Student: The target is a GNAT family N-acetyltransferase from Cyanobacteriota: MNNVIIKIVDFPEDFAAIKAIRITVFQEEQGVDPALEFDGKDEISQHLIAYLNQQAVGTARIRYLDNKTAKLERLAVLSTARGKGIGQQIMEKALEIIACKNIQEVVIHSQEYIKDLYEKLGFVQEGEIFIEADISHVRMKKKL

The starting antibody Fv is: VH: QITLKESGPTLVKPTQTLTLTCTFSGFGLTLPNNAVSWIRQPPGKALEWLASIWSKDIKVYNPSLKSRLTVTKDTSKNQVVLTMTNMDPVDTATYYCARLQKNLLLYWGQGTLVTVSS VL: DIQMTQSPSSLSTSVGDRVTITCRASQDIVDELAWYQQKPGKAPKLLIYDADSLFSGVASRFSGSGSGTDFTFTISSLQPEDVATYFCQQAVYSPLTFGQGTKLEIK

Computed backbone of the complex, before any changes:
């Protein structure tokens, strides 16, 4: 049966696996420039890593912009593990972690066609639709 | 190495249509984050974003100029073409193309000055 | 449209001095702000993105800070090659918009 485990890790724990997932998904699949992918902030961020049957398959990064705002970013799931709810589980775990802190809001960029999922998690659209990676996105915020 | 270069006429008469070509190398328009933008800068003034085009032919234009702008691409030639109709002396500017990702202009061409006068 | 307002419009200072330029967005852009350097007669060059991330190949004397609507760009110790105009840009909402620029000169 599928066994999904999601860990919160401090840099540099598990970062080799996190990096491999991000290179595969962002650089190889999506064409993200390496200069934007590794922006020098991984060392000061919190990371999540998801294991499916003991294989690292997904990750996300929580970046605290100040003492009131967190940005949830770098959500990636390997193609072999997609369609199993792992991305949602990562997001839910990240929100639990942030809620335990003195943070007033969380910001994400959501693909427009799945924004209803994030609305059920308490996110509200902010601003206009924009294009990123060939698809429509919206900025969304969740107040805590 | 990513490079971009703008080409086209440097002098255009009022009411004429401007056509500029951006030729680039070191990336293509084949993956979702592959995109090119056009930006202009009148002499001594601020930069003004004109248009962006992505690999799947998604296009976004500055609303103030949308009726005058068309952007197209030729993926096999690594080219993007900007067309701007009904040129006026106020459109005199240096025109740049740039590699766009996440609304950032990562790498720029050298620019081409287009003068609009009689 | 988001208006980006820079201050000051021009600045003249000495080699080795600390330089500070500010940029204000007309609405909250969180951290989606970039800084560009444009030397006379040249195309702009990206220096900083996401408010405080240095782009590849950019000297460490350049830095950025801020979030929300108020942002700061700093050169810790001005060098002769830093003579340029500096622009901020919001990178989140269409149309992409730029500050009017800050022209930096050496006394």
């Amino acid at each position: 049966m599928n066994n999904v485990i999601i860990k919160i890790v401090d840099f540099p724990e598990d970062f080799a696996a996190i990096k491999a997932i991000r290179i595969t998904v962002f650089q190889e699949e999506q064409g993200v420039d390496p200069a934007l992918e590794f922006d020098g902030k991984d060392e000061i961020s919190q990371h999540l890593i998801a294991y499916l049957n003991q294989q690292a398959v997904g990750t996300a990064r929580i970046r605290y912009l100040d003492n009131k705002t967190a940005k949830l970013e770098r959500l990636a799931v390997l193609s072999t593990a997609r369609g199993k709810g792992i991305g949602q589980q990562i997001m839910e775990k990240a929100l639990e972690i942030i809620a335990c802190k003195n943070i007033q809001e969380v910001v994400i960029h959501s693909q427009e066609y799945i924004k209803d999922l994030y609305e059920k998690l308490g996110f509200v659209q902010e601003g206009e639709i924009f294009i990123e990676a060939d698809i429509s996105h919206v900025r969304m915020k969740k107040k805590l | 190495q990513i490079t971009l270069k703008e080409s086209g006429p440097t002098l255009v008469k009022p009411t004429q249509t401007l056509t500029l070509t951006c030729t680039f190398s070191g990336f293509g328009l084949t993956l979702p984050n592959n995109a090119v933008s056009w930006i202009r800068q009148p002499p001594g003034k601020a930069l003004e974003w004109l248009a962006s085009i992505w690999s799947k032919d998604i296009k976004v234009y500055n609303p103030s100029l949308k009726s005058r702008l068309t952007v197209t691409k030729d993926t096999s030639k690594n080219q993007v073409v900007l067309t701007m109709t009904n040129m006026d002396p106020v459109d005199t500017a240096t025109y740049y193309c740039a590699r766009l990702q996440k609304n950032l202009l990562l790498y720029w061409g050298q620019g081409t000055l287009v003068t609009v006068s009689s | 449209d988001i208006q980006m307002t820079q201050s000051p419009s021009s600045l003249s200072t000495s080699v080795g001095d600390r330089v500070t330029i500010t940029c204000r967005a007309s609405q909250d852009i969180v951290d989606e702000l970039a800084w560009y350097q444009q030397k006379p007669g040249k195309a702009p060059k990206l220096l900083i993105y996401d408010a405080d991330s240095l782009f590849s190949g950019v000297a460490s004397r350049f830095s950025g800070s801020g979030s929300g609507t108020d942002f700061t760009f700093t050169i810790s110790s001005l060098q002769p090659e830093d003579v340029a105009t500096y622009f901020c840009q919001q990178a989140v909402y269409s149309p992409l918009t730029f500050g009017q620029g800050t022209k930096l000169e050496i006394k």

Tutor: Every structure here is predicted, and every binding outcome is computed from those structures rather than measured.

Student: Numbering each chain sequentially, what does heavy-chain L31G do?

Tutor: L31, in CDR-H1, rests against the target's Q30 and G31. The swap is predicted to leave the complex about as stable as before. Glycine only grazes target D134, and heavy-chain N33 loses its hold on Q30, but heavy-chain R99 gains a salt bridge to target D33. The losses and gains may cancel. The start remains the running best.

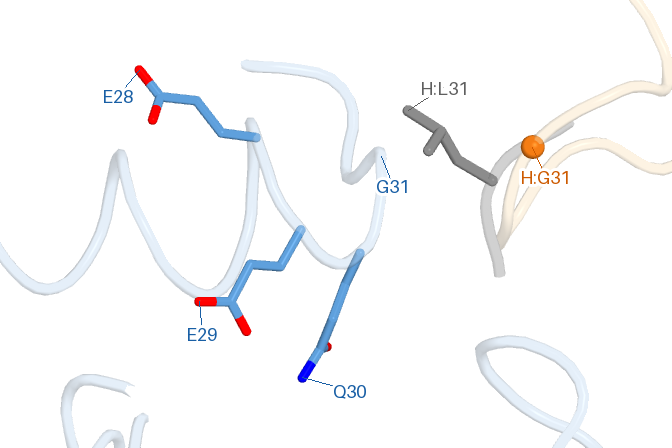
Heavy-chain L31G beside target E28, E29, Q30 and G31, with the old side chain gray, the new residue orange and the target blue. In every panel, a dashed line is a polar contact in that particular model; some don't hold up in repeat predictions, and the text doesn't count them.

Student: What about light-chain S53D?

Tutor: This CDR-L2 serine hydrogen-bonds to target K41. Predicted stability hardly moves, so the swap is not kept. Aspartate makes a salt bridge with K41, but acidic target D39 lies nearby and may offset the attraction.

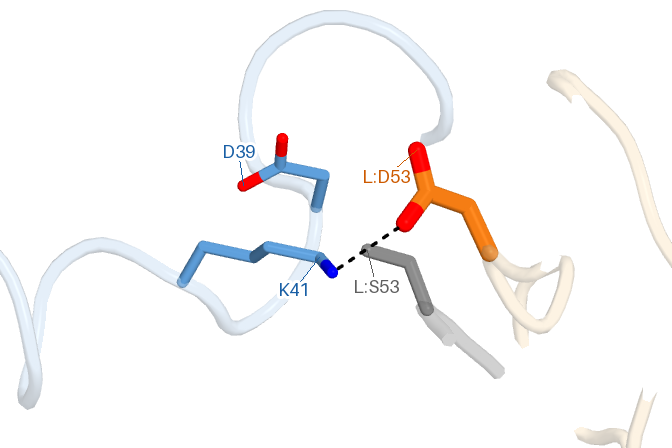
Light-chain S53D with target D39 and K41.

Student: How does light-chain P95R fare?

Tutor: P95 sits in CDR-L3 with no lasting target contact. Arginine is predicted to stabilize the complex greatly, and this design becomes the running best. R95 forms a salt bridge with target E128, while neighboring light-chain S94 gains a hydrogen bond to the backbone of target I131. Either the new charge or release from proline's backbone constraint could be responsible.

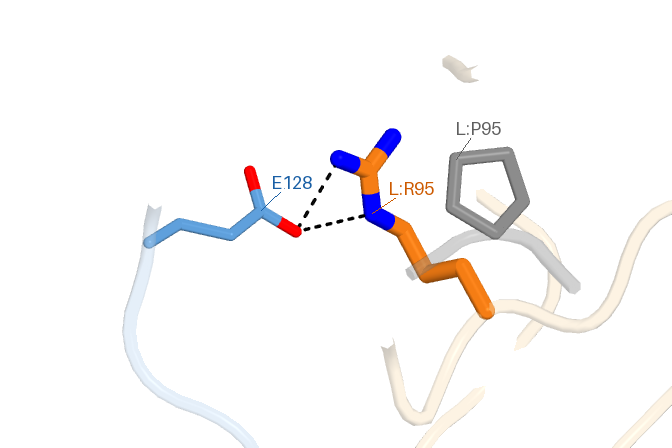
Light-chain P95R with target E128.

Student: And if that arginine becomes serine, light-chain R95S?

Tutor: That replaces the side chain paired with target E128. The prediction is essentially unchanged. Serine has no persistent contact with the target, so the salt bridge appears dispensable, and the earlier gain probably comes from removing proline and letting the loop settle differently. The running best keeps R95.

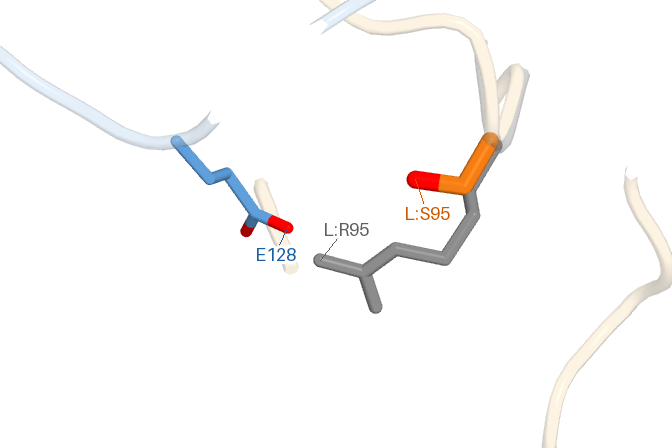
Light-chain R95S with target E128.

Student: What happens with light-chain S53E?

Tutor: S53 still has its hydrogen bond to target K41. Glutamate is predicted to destabilize the complex severely, so serine stays. E53 forms a salt bridge with K41 but also presses against target D39. Since aspartate is tolerated in the starting design, the likely trouble is glutamate's extra length, which crowds one acidic residue against another.

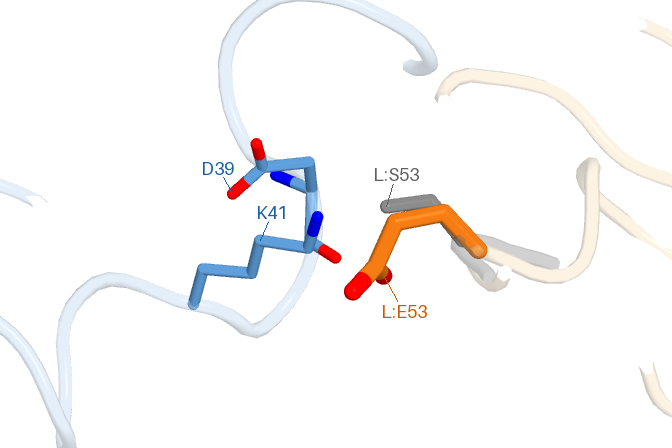
Light-chain S53E beside target D39 and K41.

Student: What does heavy-chain W54A do?

Tutor: The CDR-H2 tryptophan lies against target I131. This swap is predicted to destabilize the complex and is dropped. Alanine loses that contact and merely brushes target D134. A methyl group is probably too small to replace the broad ring covering the hydrophobic isoleucine.

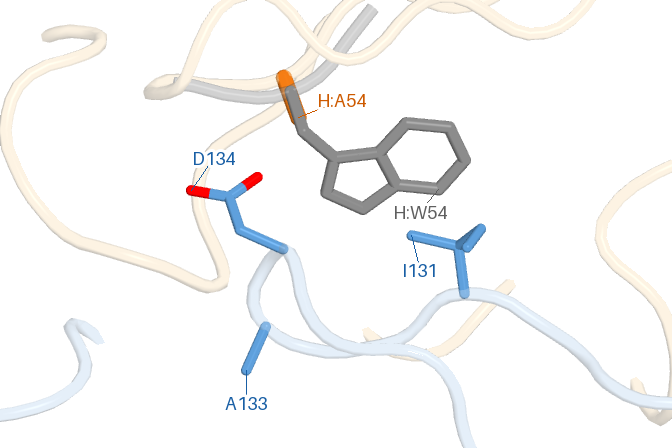
Heavy-chain W54A with target I131, A133 and D134.

Student: And light-chain S94R?

Tutor: S94 is the CDR-L3 serine that hydrogen-bonds to the backbone of target I131. The model predicts that arginine destabilizes the complex, so S94 is retained. The bond disappears, and R94 scarcely reaches I131. A short hydroxyl side chain seems to fit this stretch of backbone better than a long, charged one.

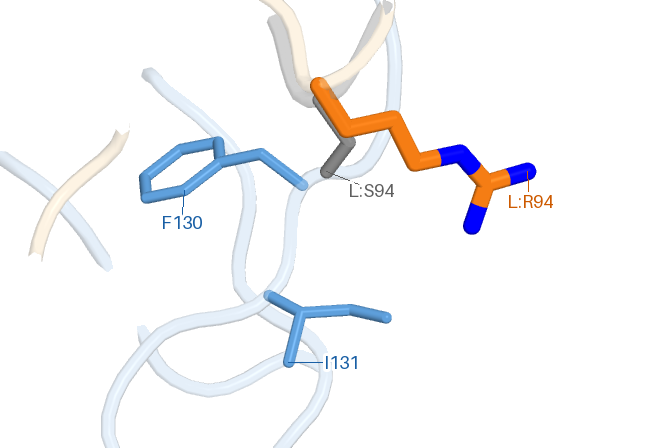
Light-chain S94R near target F130 and I131.

Student: How about heavy-chain S55Y?

Tutor: In CDR-H2, S55 hydrogen-bonds to target D134 through both its backbone and its side chain. Tyrosine is predicted to destabilize the complex and is not carried forward. It leans on D134 without those bonds, and heavy-chain P32 and K56 also lose contacts with D134. The bulky ring probably disrupts the close arrangement around that aspartate.

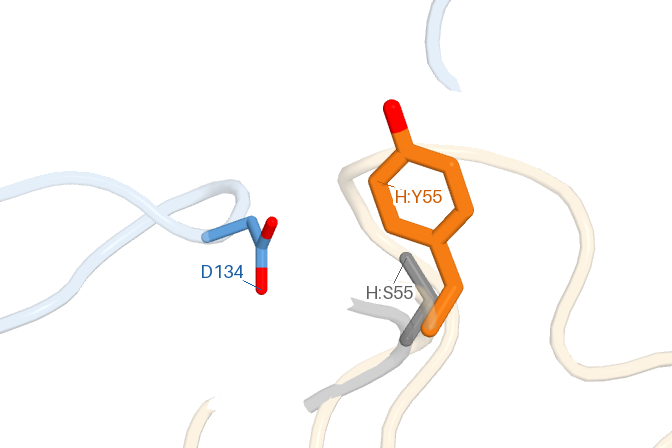
Heavy-chain S55Y with target D134.

Student: What comes of light-chain I29L?

Tutor: I29, in CDR-L1, makes only glancing contact with target R139. Leucine is predicted to stabilize the complex, giving a new running best that also carries R95. The backbone of L29 now hydrogen-bonds to R139, and heavy-chain L31 picks up contact with target Q30. Moving the side chain's branch point away from the backbone may let CDR-L1 present itself better to the arginine.

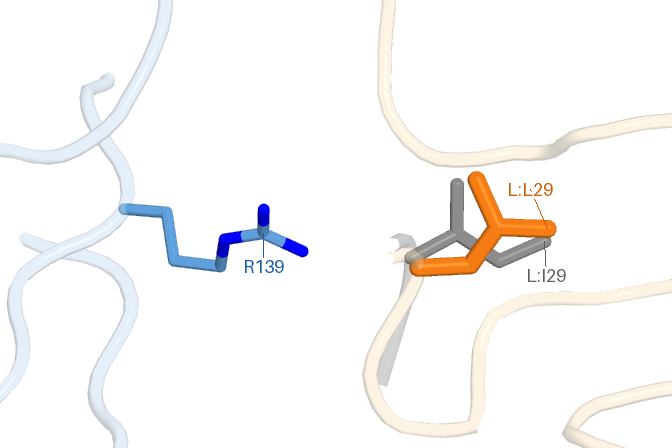
Light-chain I29L with target R139.

Student: What about heavy-chain N33G?

Tutor: This CDR-H1 asparagine hydrogen-bonds with target Q30 and nestles against Q30, G31, V32 and A133. The swap is predicted to stabilize the complex, and it joins the running best. Glycine keeps only the backbone-to-backbone bond with Q30. Elsewhere, heavy-chain R99, Q101 and K102 gain contacts with target D33, G31 and V32, respectively. Those same gains appear in unchanged and destabilized designs, however, so the contacts alone do not explain the result. A smaller residue may simply ease crowding.

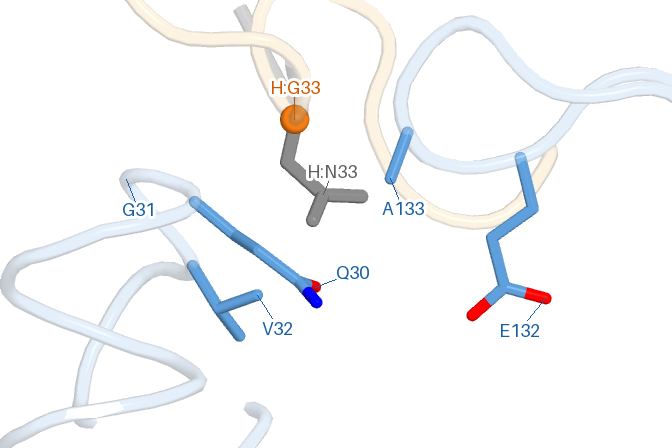
Heavy-chain N33G among target Q30, G31, V32, E132 and A133.

Student: How does light-chain Y93N compare?

Tutor: Y93, in CDR-L3, lies across target G127 and E128. The design comes out about level in predicted stability, and tyrosine stays. Asparagine gives up G127 but touches E128 and hydrogen-bonds to it, plausibly an even trade of surface contact for a polar bond.

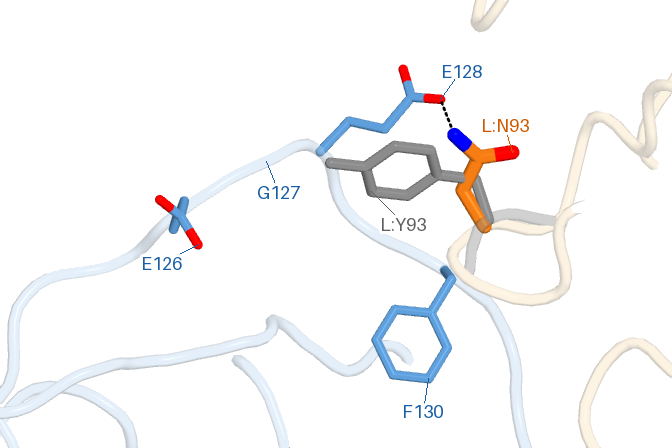
Light-chain Y93N with target E126, G127, E128 and F130.

Student: And heavy-chain Y107K?

Tutor: The tyrosine, in CDR-H3, donates a hydrogen bond to target D33. Lysine is predicted neither to stabilize nor to destabilize the complex appreciably, so the running best stands. Despite its positive charge, it finds no regular partner on the target. The tyrosine's bond may matter little because heavy-chain R99 already pairs with D33.

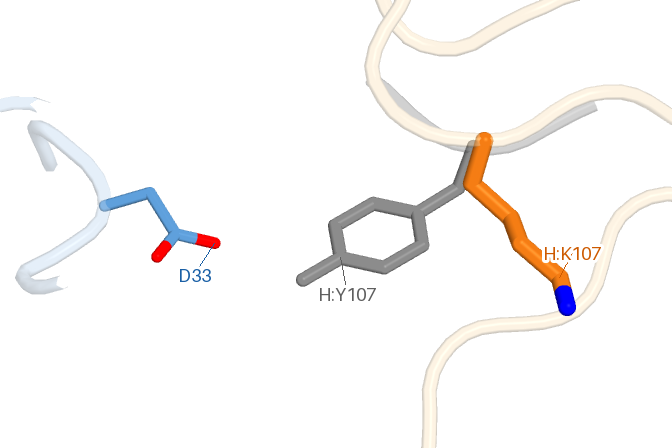
Heavy-chain Y107K with target D33.

Student: What does heavy-chain G33S change?

Tutor: G33 meets target Q30 through a bond between their backbones. Predicted stability stays much the same, and glycine is kept. Serine preserves that bond, adds a side-chain hydrogen bond to the Q30 backbone, and touches target Q30 and V32. This suggests that the position favors smallness and has no special need for glycine's flexibility.

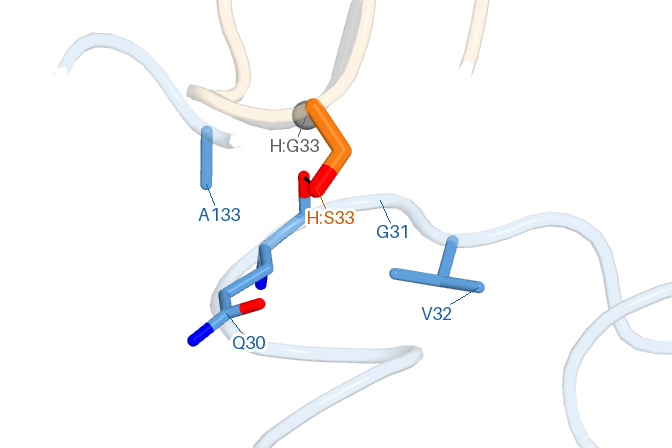
Heavy-chain G33S beside target Q30, G31, V32 and A133.

Student: What happens with heavy-chain I58P?

Tutor: I58, in CDR-H2, contacts target I131 and D134. The swap makes no real difference to the prediction and is not adopted. Proline keeps the D134 contact and loses I131, while heavy-chain W54 gains contact with D134. With W54 still covering I131, the isoleucine's contribution there is probably minor.

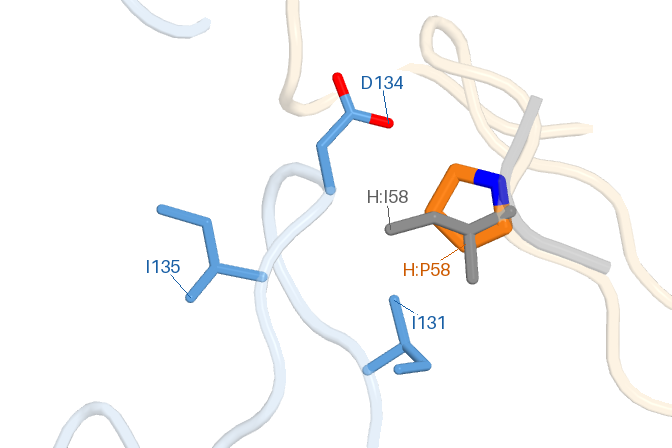
Heavy-chain I58P with target I131, D134 and I135.

Student: And light-chain Y93I?

Tutor: The tyrosine again starts out against target G127 and E128. With isoleucine, the complex is predicted to be about equally stable, so Y93 remains. I93 touches E128, and heavy-chain S55 regains a side-chain hydrogen bond to target D134. Aromatic, polar and aliphatic residues all fare alike at light-chain 93, which suggests a permissive position.

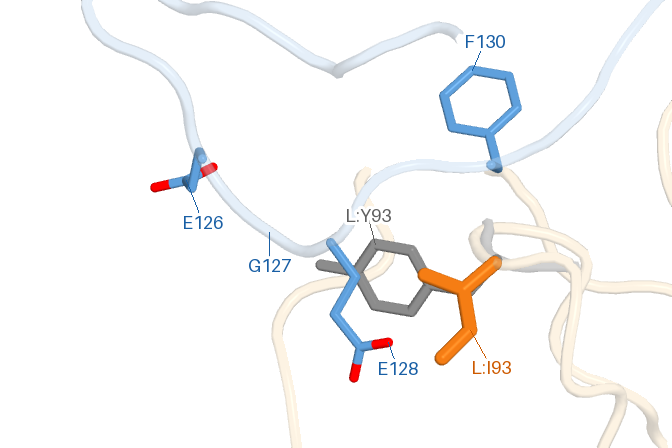
Light-chain Y93I near target E126, G127, E128 and F130.

Student: Which design is best overall?

Tutor: The one carrying light-chain P95R, light-chain I29L and heavy-chain N33G. Together these swaps are predicted to stabilize the complex greatly relative to the start, and the modelled interface is a confident one. Its sequence is: VH: QITLKESGPTLVKPTQTLTLTCTFSGFGLTLPGNAVSWIRQPPGKALEWLASIWSKDIKVYNPSLKSRLTVTKDTSKNQVVLTMTNMDPVDTATYYCARLQKNLLLYWGQGTLVTVSS VL: DIQMTQSPSSLSTSVGDRVTITCRASQDLVDELAWYQQKPGKAPKLLIYDADSLFSGVASRFSGSGSGTDFTFTISSLQPEDVATYFCQQAVYSRLTFGQGTKLEIK

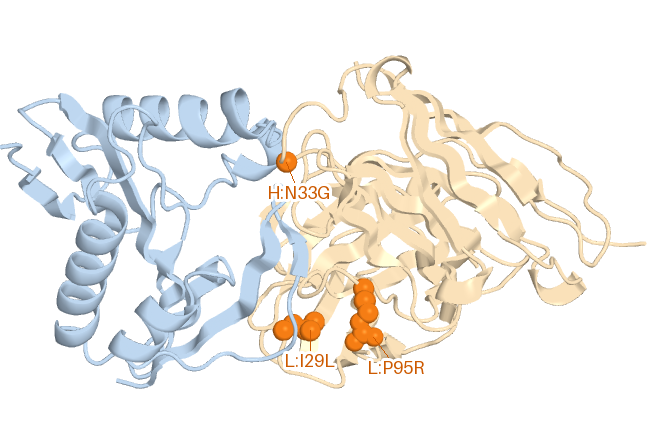
The whole final complex, with the target pale blue, the binder pale orange and the side chains that differ from the start as orange spheres.

Student: So what does this target want from a binder?

Tutor: The predictions favor a close fit around target I131 and D134: a large hydrophobic ring at heavy-chain 54, and small hydrogen-bonding serines at heavy-chain 55 and light-chain 94. They also favor residues that seem to help the loops sit well: arginine or serine in place of proline at light-chain 95, leucine at light-chain 29, and glycine or serine at heavy-chain 33.

In the model, acidic light-chain D28, D31, E32 and D52 pair with the target's lysines and R63, while heavy-chain L104 and L106 and light-chain Y49 and F55 surround target L36. No swap tests those positions. Heavy-chain 31, 58 and 107 and light-chain 93 tolerate the replacements tried.

The predictions argue against bulk at heavy-chain 55 or light-chain 94, alanine at heavy-chain 54, and especially glutamate at light-chain 53 beside target D39. An added salt bridge is not enough to raise predicted stability here, and side-chain size and backbone fit appear to matter more.